User: The target is the Water stress and hypersensitive response domain-containing protein from Woeseia.

Target sequence: MSLLFSACASQGPAIESPVVEISSIELLELNLRRQTFRLHFDVANPNPFPLPVKSVQYTVFLESRQFASGETGSRFTVPARGESTFDISVDLDLMSTAASFASLLRSGTSRPIPYQVNGSVAVGIPFTPPLRFTQDGTILVR

Starting minibinder: MIIESKDPAAFLIRNNLRLLDILINPEGYENEEAAREAFEELMGRPYEEMEDEIDEFIEEFEEAQQ

A model of the two together, with the target as the first chain:
Amino acid sequence: MSLLFSACASQGPAIESPVVEISSIELLELNLRRQTFRLHFDVANPNPFPLPVKSVQYTVFLESRQFASGETGSRFTVPARGESTFDISVDLDLMSTAASFASLLRSGTSRPIPYQVNGSVAVGIPFTPPLRFTQDGTILVR
Amino acid sequence: MIIESKDPAAFLIRNNLRLLDILINPEGYENEEAAREAFEELMGRPYEEMEDEIDEFIEEFEEAQQ
Repeated sequence: MSLLFSACASQGPAIESPVVEISSIELLELNLRRQTFRLHFDVANPNPFPLPVKSVQYTVFLESRQFASGETGSRFTVPARGESTFDISVDLDLMSTAASFASLLRSGTSRPIPYQVNGSVAVGIPFTPPLRFTQDGTILVR
Repeated sequence: MIIESKDPAAFLIRNNLRLLDILINPEGYENEEAAREAFEELMGRPYEEMEDEIDEFIEEFEEAQQ
């Protein structure tokens, strides 16, 4: 009879990743040369201790190609078992989007196109690697 | 301006892909006027104010395809 070794499989991490959601979008500039948005995020800290955030980086992929990315410019702290907000500005260039995605649009716009948001939260806790979050979905262009 | 959406990431992607789709696939619209109206709705500006910019964009895009 052997003792159970499943402790590794059933143990949660010492630091739980925050729950991050995009709550709204602010349009800052919209012309053919530049499309600038500010993404507003809600973040919840499931840990019983404050989570000092150094930065948040996120990347949006569309069919496995990078569509957009951004990073916070300032630090903040999410209270223990509490909530906070942060913003990330995103600059897009329609010509760069065309270079990456014109062929996808020409192959048809009637099918759902998968997207993925990957995020990384750098924390001010010693010996702690970045905490990750992700969101998946689909879009229809038309 | 703040945009309320139940899926903001989808909005970001769709908004920019729709702009591009109108510019490079105008044949997907009922006619030229329909394509212009769709573009005006997304950009929030009259089409005639953007004609030179649009022509430059299409010219640059077509040159980059070569």

The structures and binding effects discussed here may be plausible, but all are computed rather than measured.

What does the first trial, E60→D in the binder's third helix, do?

Advisor: E60 forms a salt bridge with the target's R33 and rests against its M95. The mutation is predicted to be harmless. The shorter aspartate loses the bridge and only grazes M95, so that charge pair seems dispensable. The starting design remains the reference.

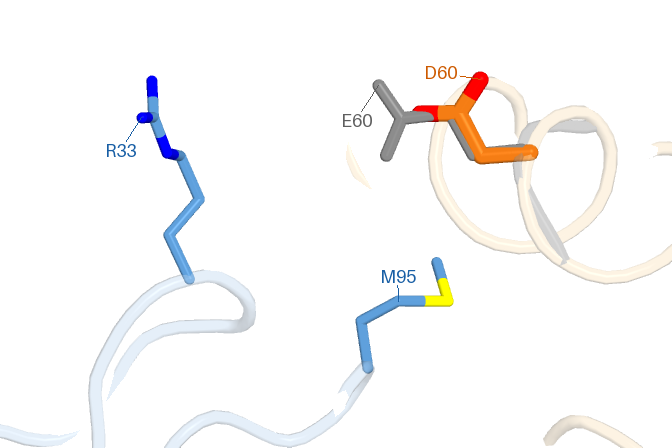
E60→D beside R33 and M95, with the old side chain gray, the new one orange and target residues blue. Each close-up shows one of several predicted models, with close polar atoms joined by dashes; the text counts only contacts that most of the models share.

User: What about D7→L, in the binder's opening loop?

Advisor: D7 hydrogen-bonds to the target's Y115. The mutant is predicted to bind worse. Leucine cannot make that bond, and the binder's first residues lose their backbone pairing with the target's I25 and L27. Aspartate may help position this loop.

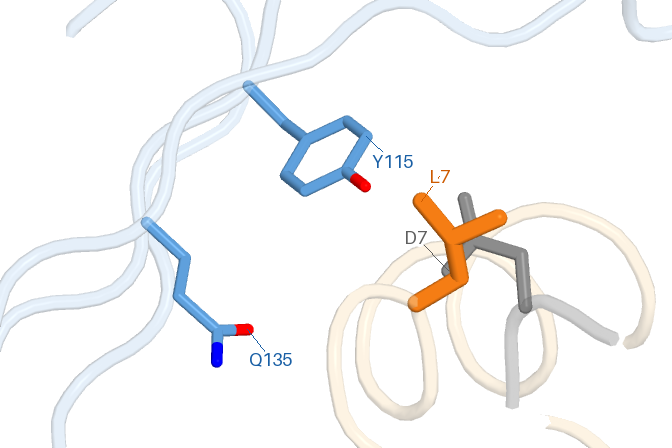
D7→L with the target's Y115 and Q135.

User: And M43→K, in the second helix?

Advisor: M43 lies against the target's L30 and N31. Predicted binding is about the same. Lysine trades those contacts for a salt bridge with the target's E29, apparently an even exchange, and the reference stays.

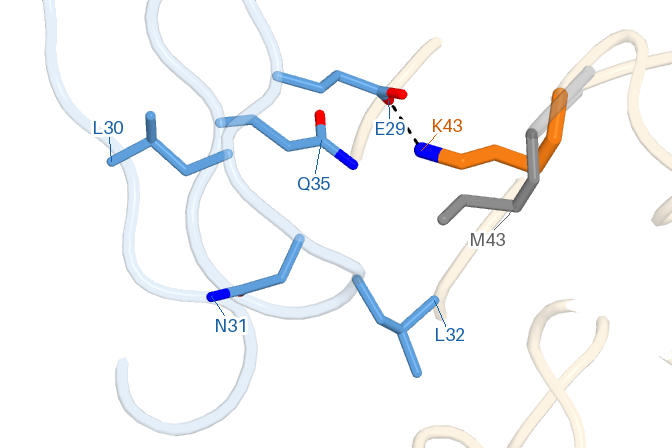
M43→K near the target's E29, L30 and N31.

User: How do L19→T and F39→Y fare together?

Advisor: L19, in the first helix, touches the target's L94, and F39, in the second, touches its L32. The pair is predicted to destabilize the complex. Tyrosine keeps the L32 contact, while threonine leaves L94 and hydrogen-bonds to the target's Q35. Lost hydrophobic contact could be the cost, but neither mutation is tested alone.

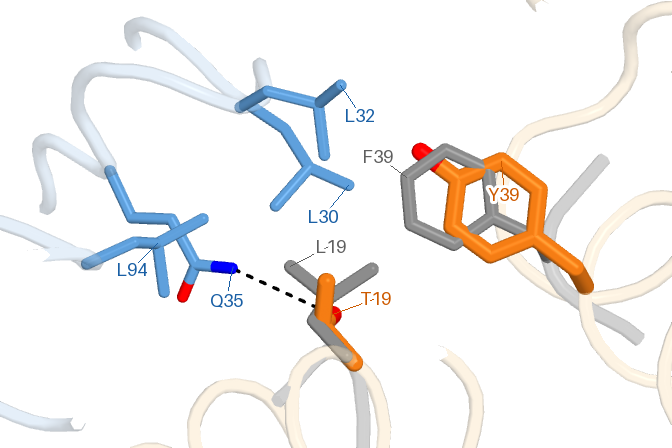
L19→T and F39→Y with the target's L32, Q35 and L94.

User: What happens with P8→D, at the start of the first helix?

Advisor: P8 sits against the target's I22 and I25. This mutation is predicted to be harmful. Aspartate hydrogen-bonds to the backbone of the target's S24, but leaves I22, and the binder's D7 loses its bond to Y115. Proline's rigid, nonpolar ring probably suits this spot better.

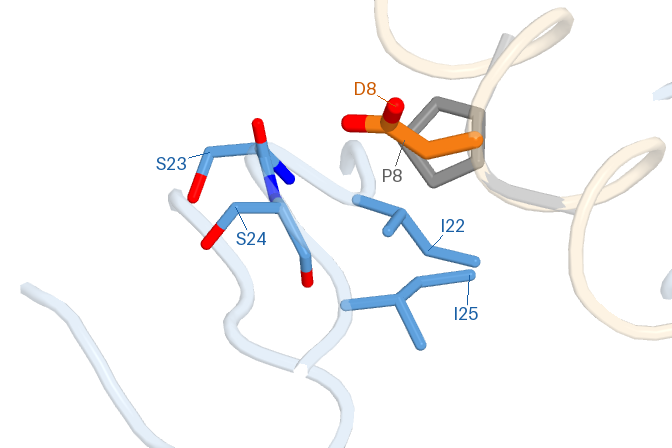
P8→D beside the target's I22, S24 and I25.

User: And M1→Q with L12→P?

Advisor: M1 pairs through its backbone with the target's L27, and L12, in the first helix, contacts the target's F37 and L92. Predicted binding is essentially unchanged, so neither is kept. Glutamine preserves the pairing, which needs no particular side chain, and proline meets the target's I25 and F37. Proline usually strains a helix, but may be tolerated this near its start.

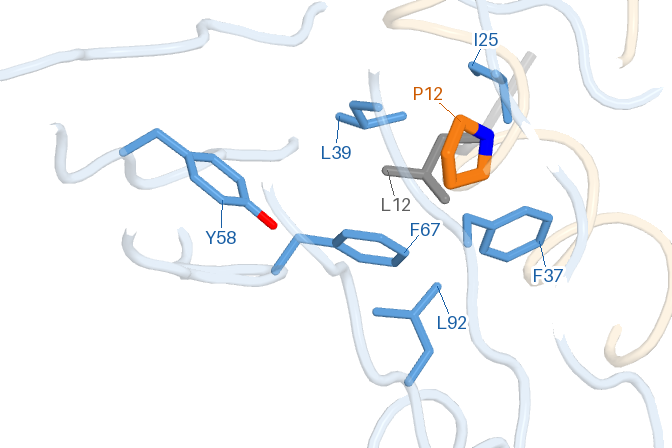
L12→P among the target's I25, F37 and L92.

User: What about I3→F with R14→I?

Advisor: I3, in the opening loop, pairs with the backbone of the target's I25. R14, in the first helix, hydrogen-bonds to the backbone of its L140. This design is predicted to bind worse. F3 keeps the pairing, while I14 gives up the hydrogen bond and touches the target's I139. Either the ring's bulk or the loss of arginine could be responsible.

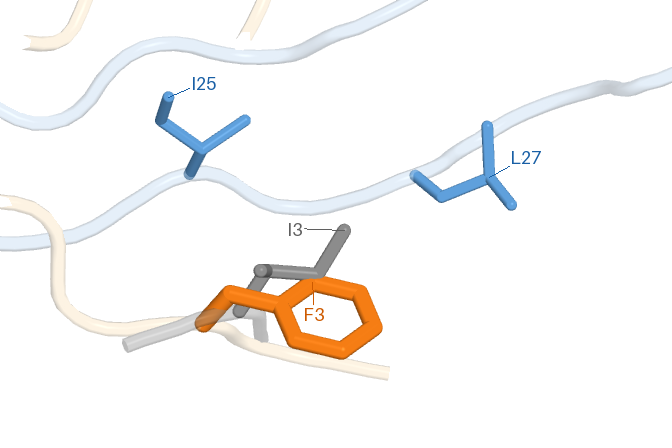
I3→F with the target's I25 and L27.

User: What does A9→V do in the first helix?

Advisor: A9 touches the target's Y115. The mutation is predicted to stabilize the complex. Valine keeps that contact and also reaches the target's I22 and V117, probably filling hydrophobic space that alanine leaves empty. This design becomes the reference.

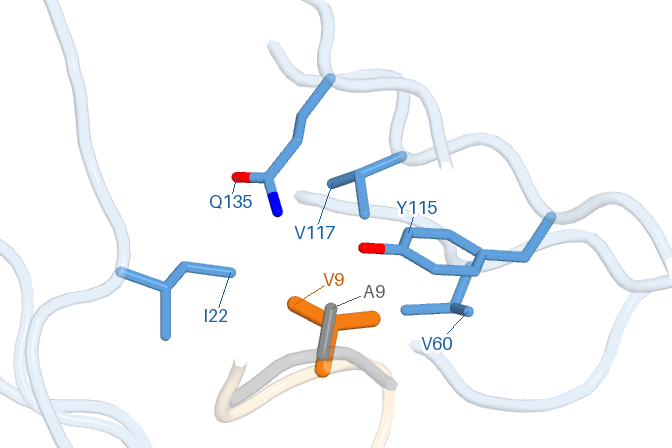
A9→V among the target's I22, Y115 and V117.

User: And I2→V, in the opening loop?

Advisor: I2 leans on the target's E26. The swap is predicted to be harmless, and the reference stays. Valine makes the same contact, so isoleucine's extra carbon seems unnecessary. The binder's R14 also loses its bond to L140, at no evident cost.

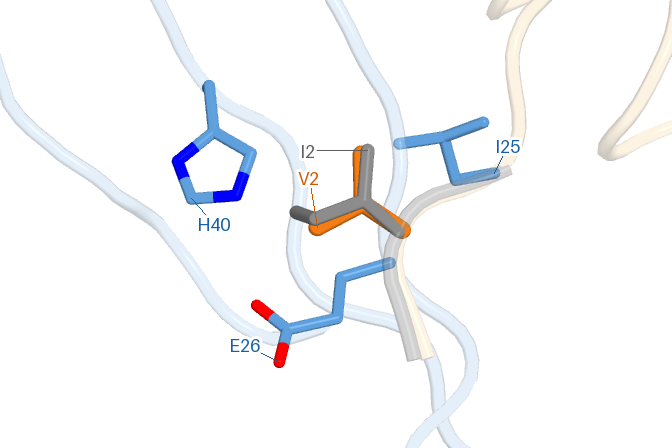
I2→V next to the target's E26.

User: What about G28→N, in the loop after the first helix?

Advisor: The backbone of G28 hydrogen-bonds to the target's R142. Predicted binding holds steady, and the reference is unchanged. Asparagine only brushes R142, and the binder's D21 loses its salt bridge to that arginine, suggesting that these links contribute little.

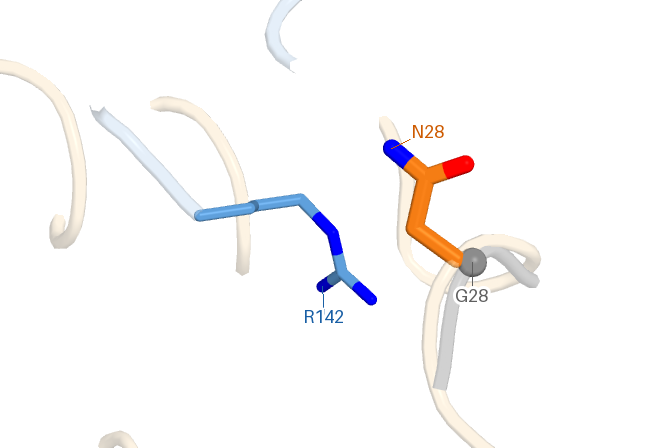
G28→N near the target's R142.

User: How do A10→I and L12→Y fare, both in the first helix?

Advisor: A10 skims the target's Y115, T138 and I139, while L12 nestles among its I25, F37, F67, V90 and L92. The pair is predicted to bind far worse. Isoleucine meets I139, and tyrosine reaches the target's L39 and A68 and hydrogen-bonds to its Y58. However, the binder's D7 loses its bond to Y115, and V9 leaves V117. Added bulk may displace the helix, though neither mutation can be singled out.

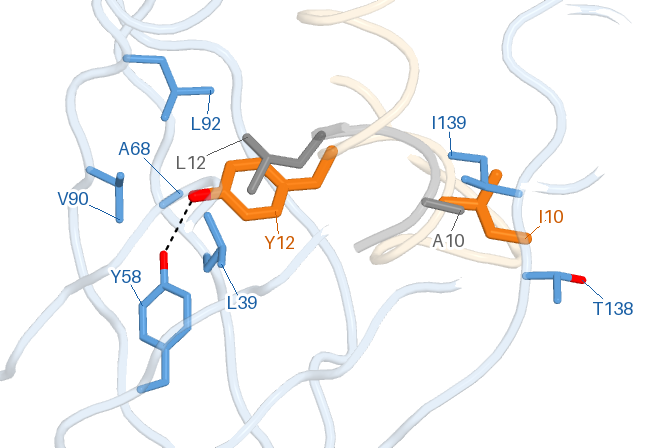
A10→I and L12→Y with the target's L39, Y58, A68 and I139.

User: And G28→Y?

Advisor: The reference still has glycine here, with its backbone bond to the target's R142. The mutation is predicted to be harmless but is not kept. Tyrosine lies against R142 instead, so this loop position appears to accept quite different side chains.

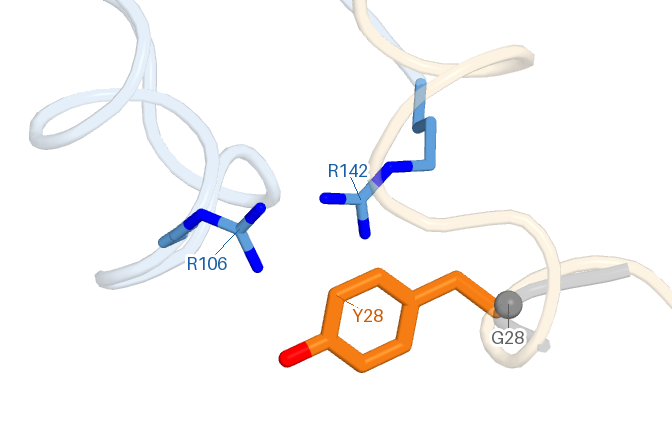
G28→Y with the target's R106 and R142.

User: What does P8→G do?

Advisor: In the reference, P8 covers the target's strand from I22 to I25. Glycine is predicted to destabilize the complex. It makes only faint contact with I22 and I25, and the binder's D7 again loses its bond to Y115. As with aspartate, the ring's packing and stiffness are probably missed.

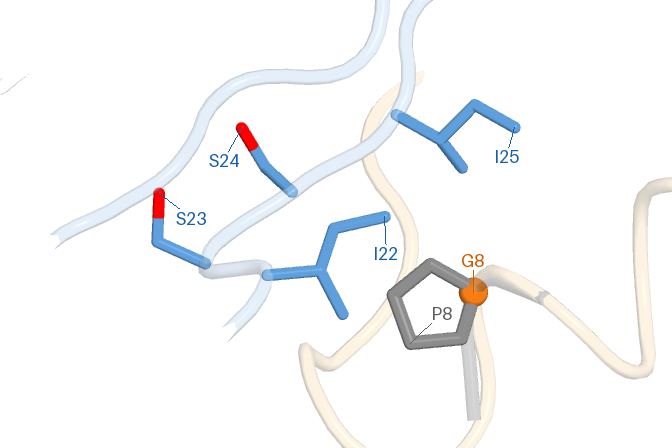
P8→G along the target's I22 to I25.

User: What about Y29→F with A64→L?

Advisor: Y29, in the loop after the first helix, grazes the target's R142, and A64, in the third helix, has no lasting target contact. Together they are predicted to be helpful, and both enter the reference. F29 makes no consistent contact, while L64 reaches the target's A99. Extra hydrophobic cover on that target helix is a plausible reason, but the two effects cannot be separated.

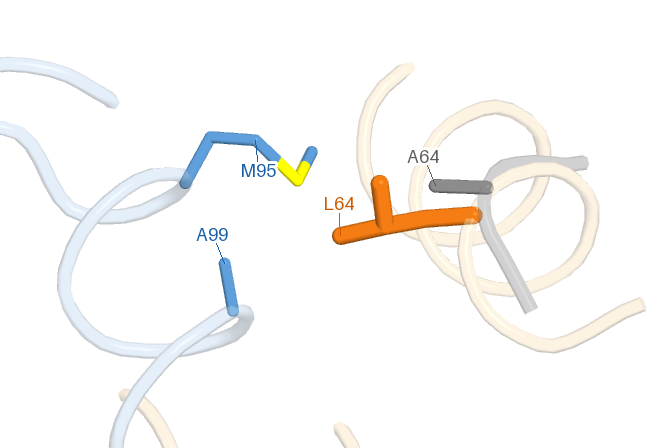
A64→L near the target's M95 and A99.

User: And L23→I with G28→N?

Advisor: L23, in the first helix, lightly touches the target's L32 and L94, and G28 now only skims its R142. This design is predicted to bind better and becomes the reference. Isoleucine settles against L32, asparagine still only skims R142, and the binder's L64 gains contact with the target's M95. G28→N alone was neutral on an earlier reference, which points toward isoleucine's fit without proving it.

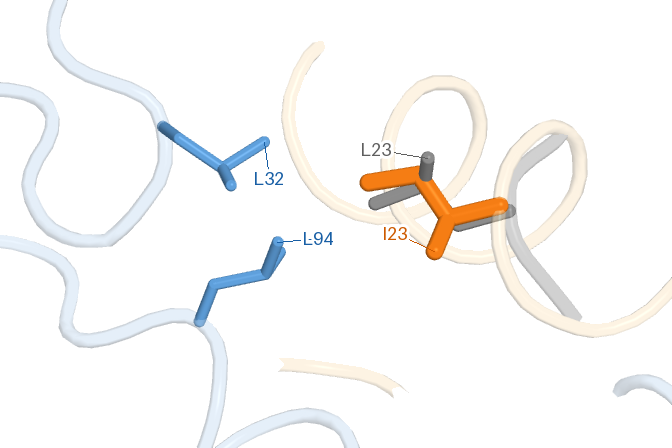
L23→I with the target's L32 and L94.

User: What happens with A10→G?

Advisor: A10 makes light contact with the target's Y115, T138 and I139. The mutation is predicted to be harmful. Glycine still brushes Y115 and I139, so the contacts explain little. Its flexibility may weaken the helix.

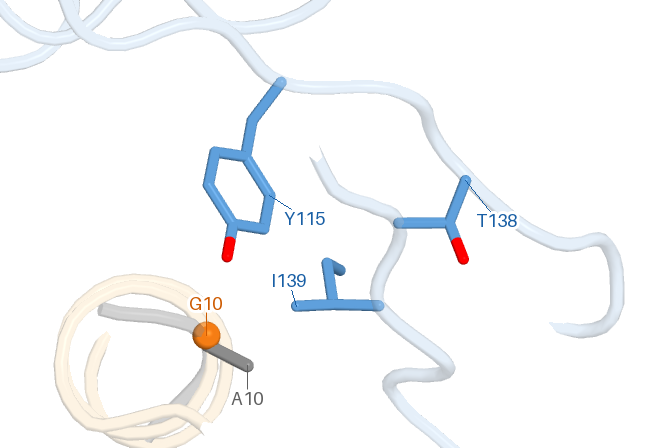
A10→G near the target's Y115, T138 and I139.

User: And D21→E, in the first helix?

Advisor: D21 rests on the target's L105 and forms a salt bridge with its R142. The mutant is predicted to bind far worse. Glutamate loses the bridge and scarcely reaches the target's L105 and V141. The longer side chain may fit poorly, but the contacts do not explain so large a drop, since that bridge disappeared harmlessly with G28→N alone.

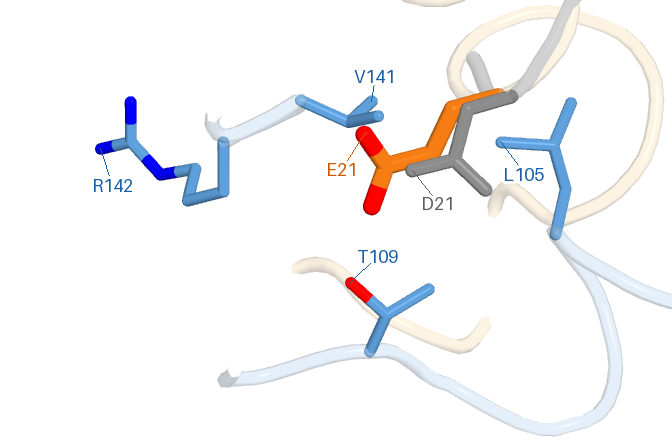
D21→E with the target's L105, V141 and R142.

User: Which design is best overall, and what does this target want from a binder?

Advisor: The best carries A9→V, L23→I, G28→N, Y29→F and A64→L, and is predicted to bind far better than the starting design.

Final sequence: MIIESKDPVAFLIRNNLRLLDIIINPENFENEEAAREAFEELMGRPYEEMEDEIDEFIEEFEELQQ

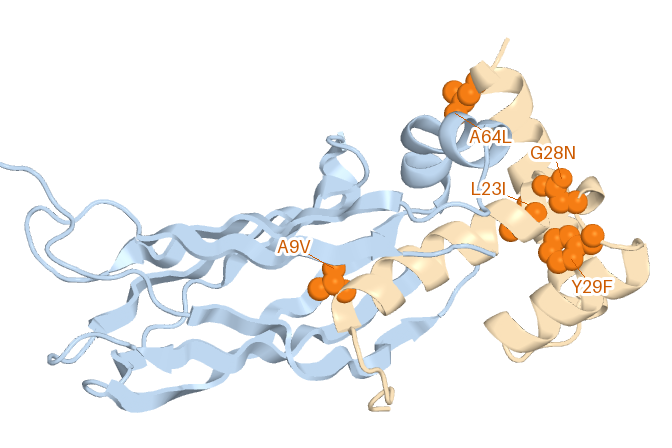
The final complex, with the target pale blue, the binder pale orange and side chains that differ from the start as orange spheres.

The predictions favor a first helix that lays nonpolar side chains along the target's hydrophobic surface. They prefer proline at binder position 8, against the target's I22 to I25, and valine at 9, against its I22, Y115 and V117. The binder's L12, I13, L17, L19 and L20 continue this face, though only 12 and 19 are varied here. Ahead of the helix, the opening loop pairs with the backbone of the target's I25 and L27.

The other hydrophobic contacts center on the target's L32, met by the binder's I23, F39 and I54, and on its M95, met by F57, F61 and L64. The favored I23 and L64 each arrive with a second mutation, so their individual value is uncertain. Aspartate is preferred at binder positions 7 and 21, facing the target's Y115 and R142, while positions 2, 28, 43 and 60 tolerate the substitutions tried.

The predictions argue against leucine at 7, aspartate or glycine at 8, glycine at 10 and especially glutamate at 21. They also disfavor L19→T with F39→Y, I3→F with R14→I and, strongly, the bulky pairing of A10→I with L12→Y.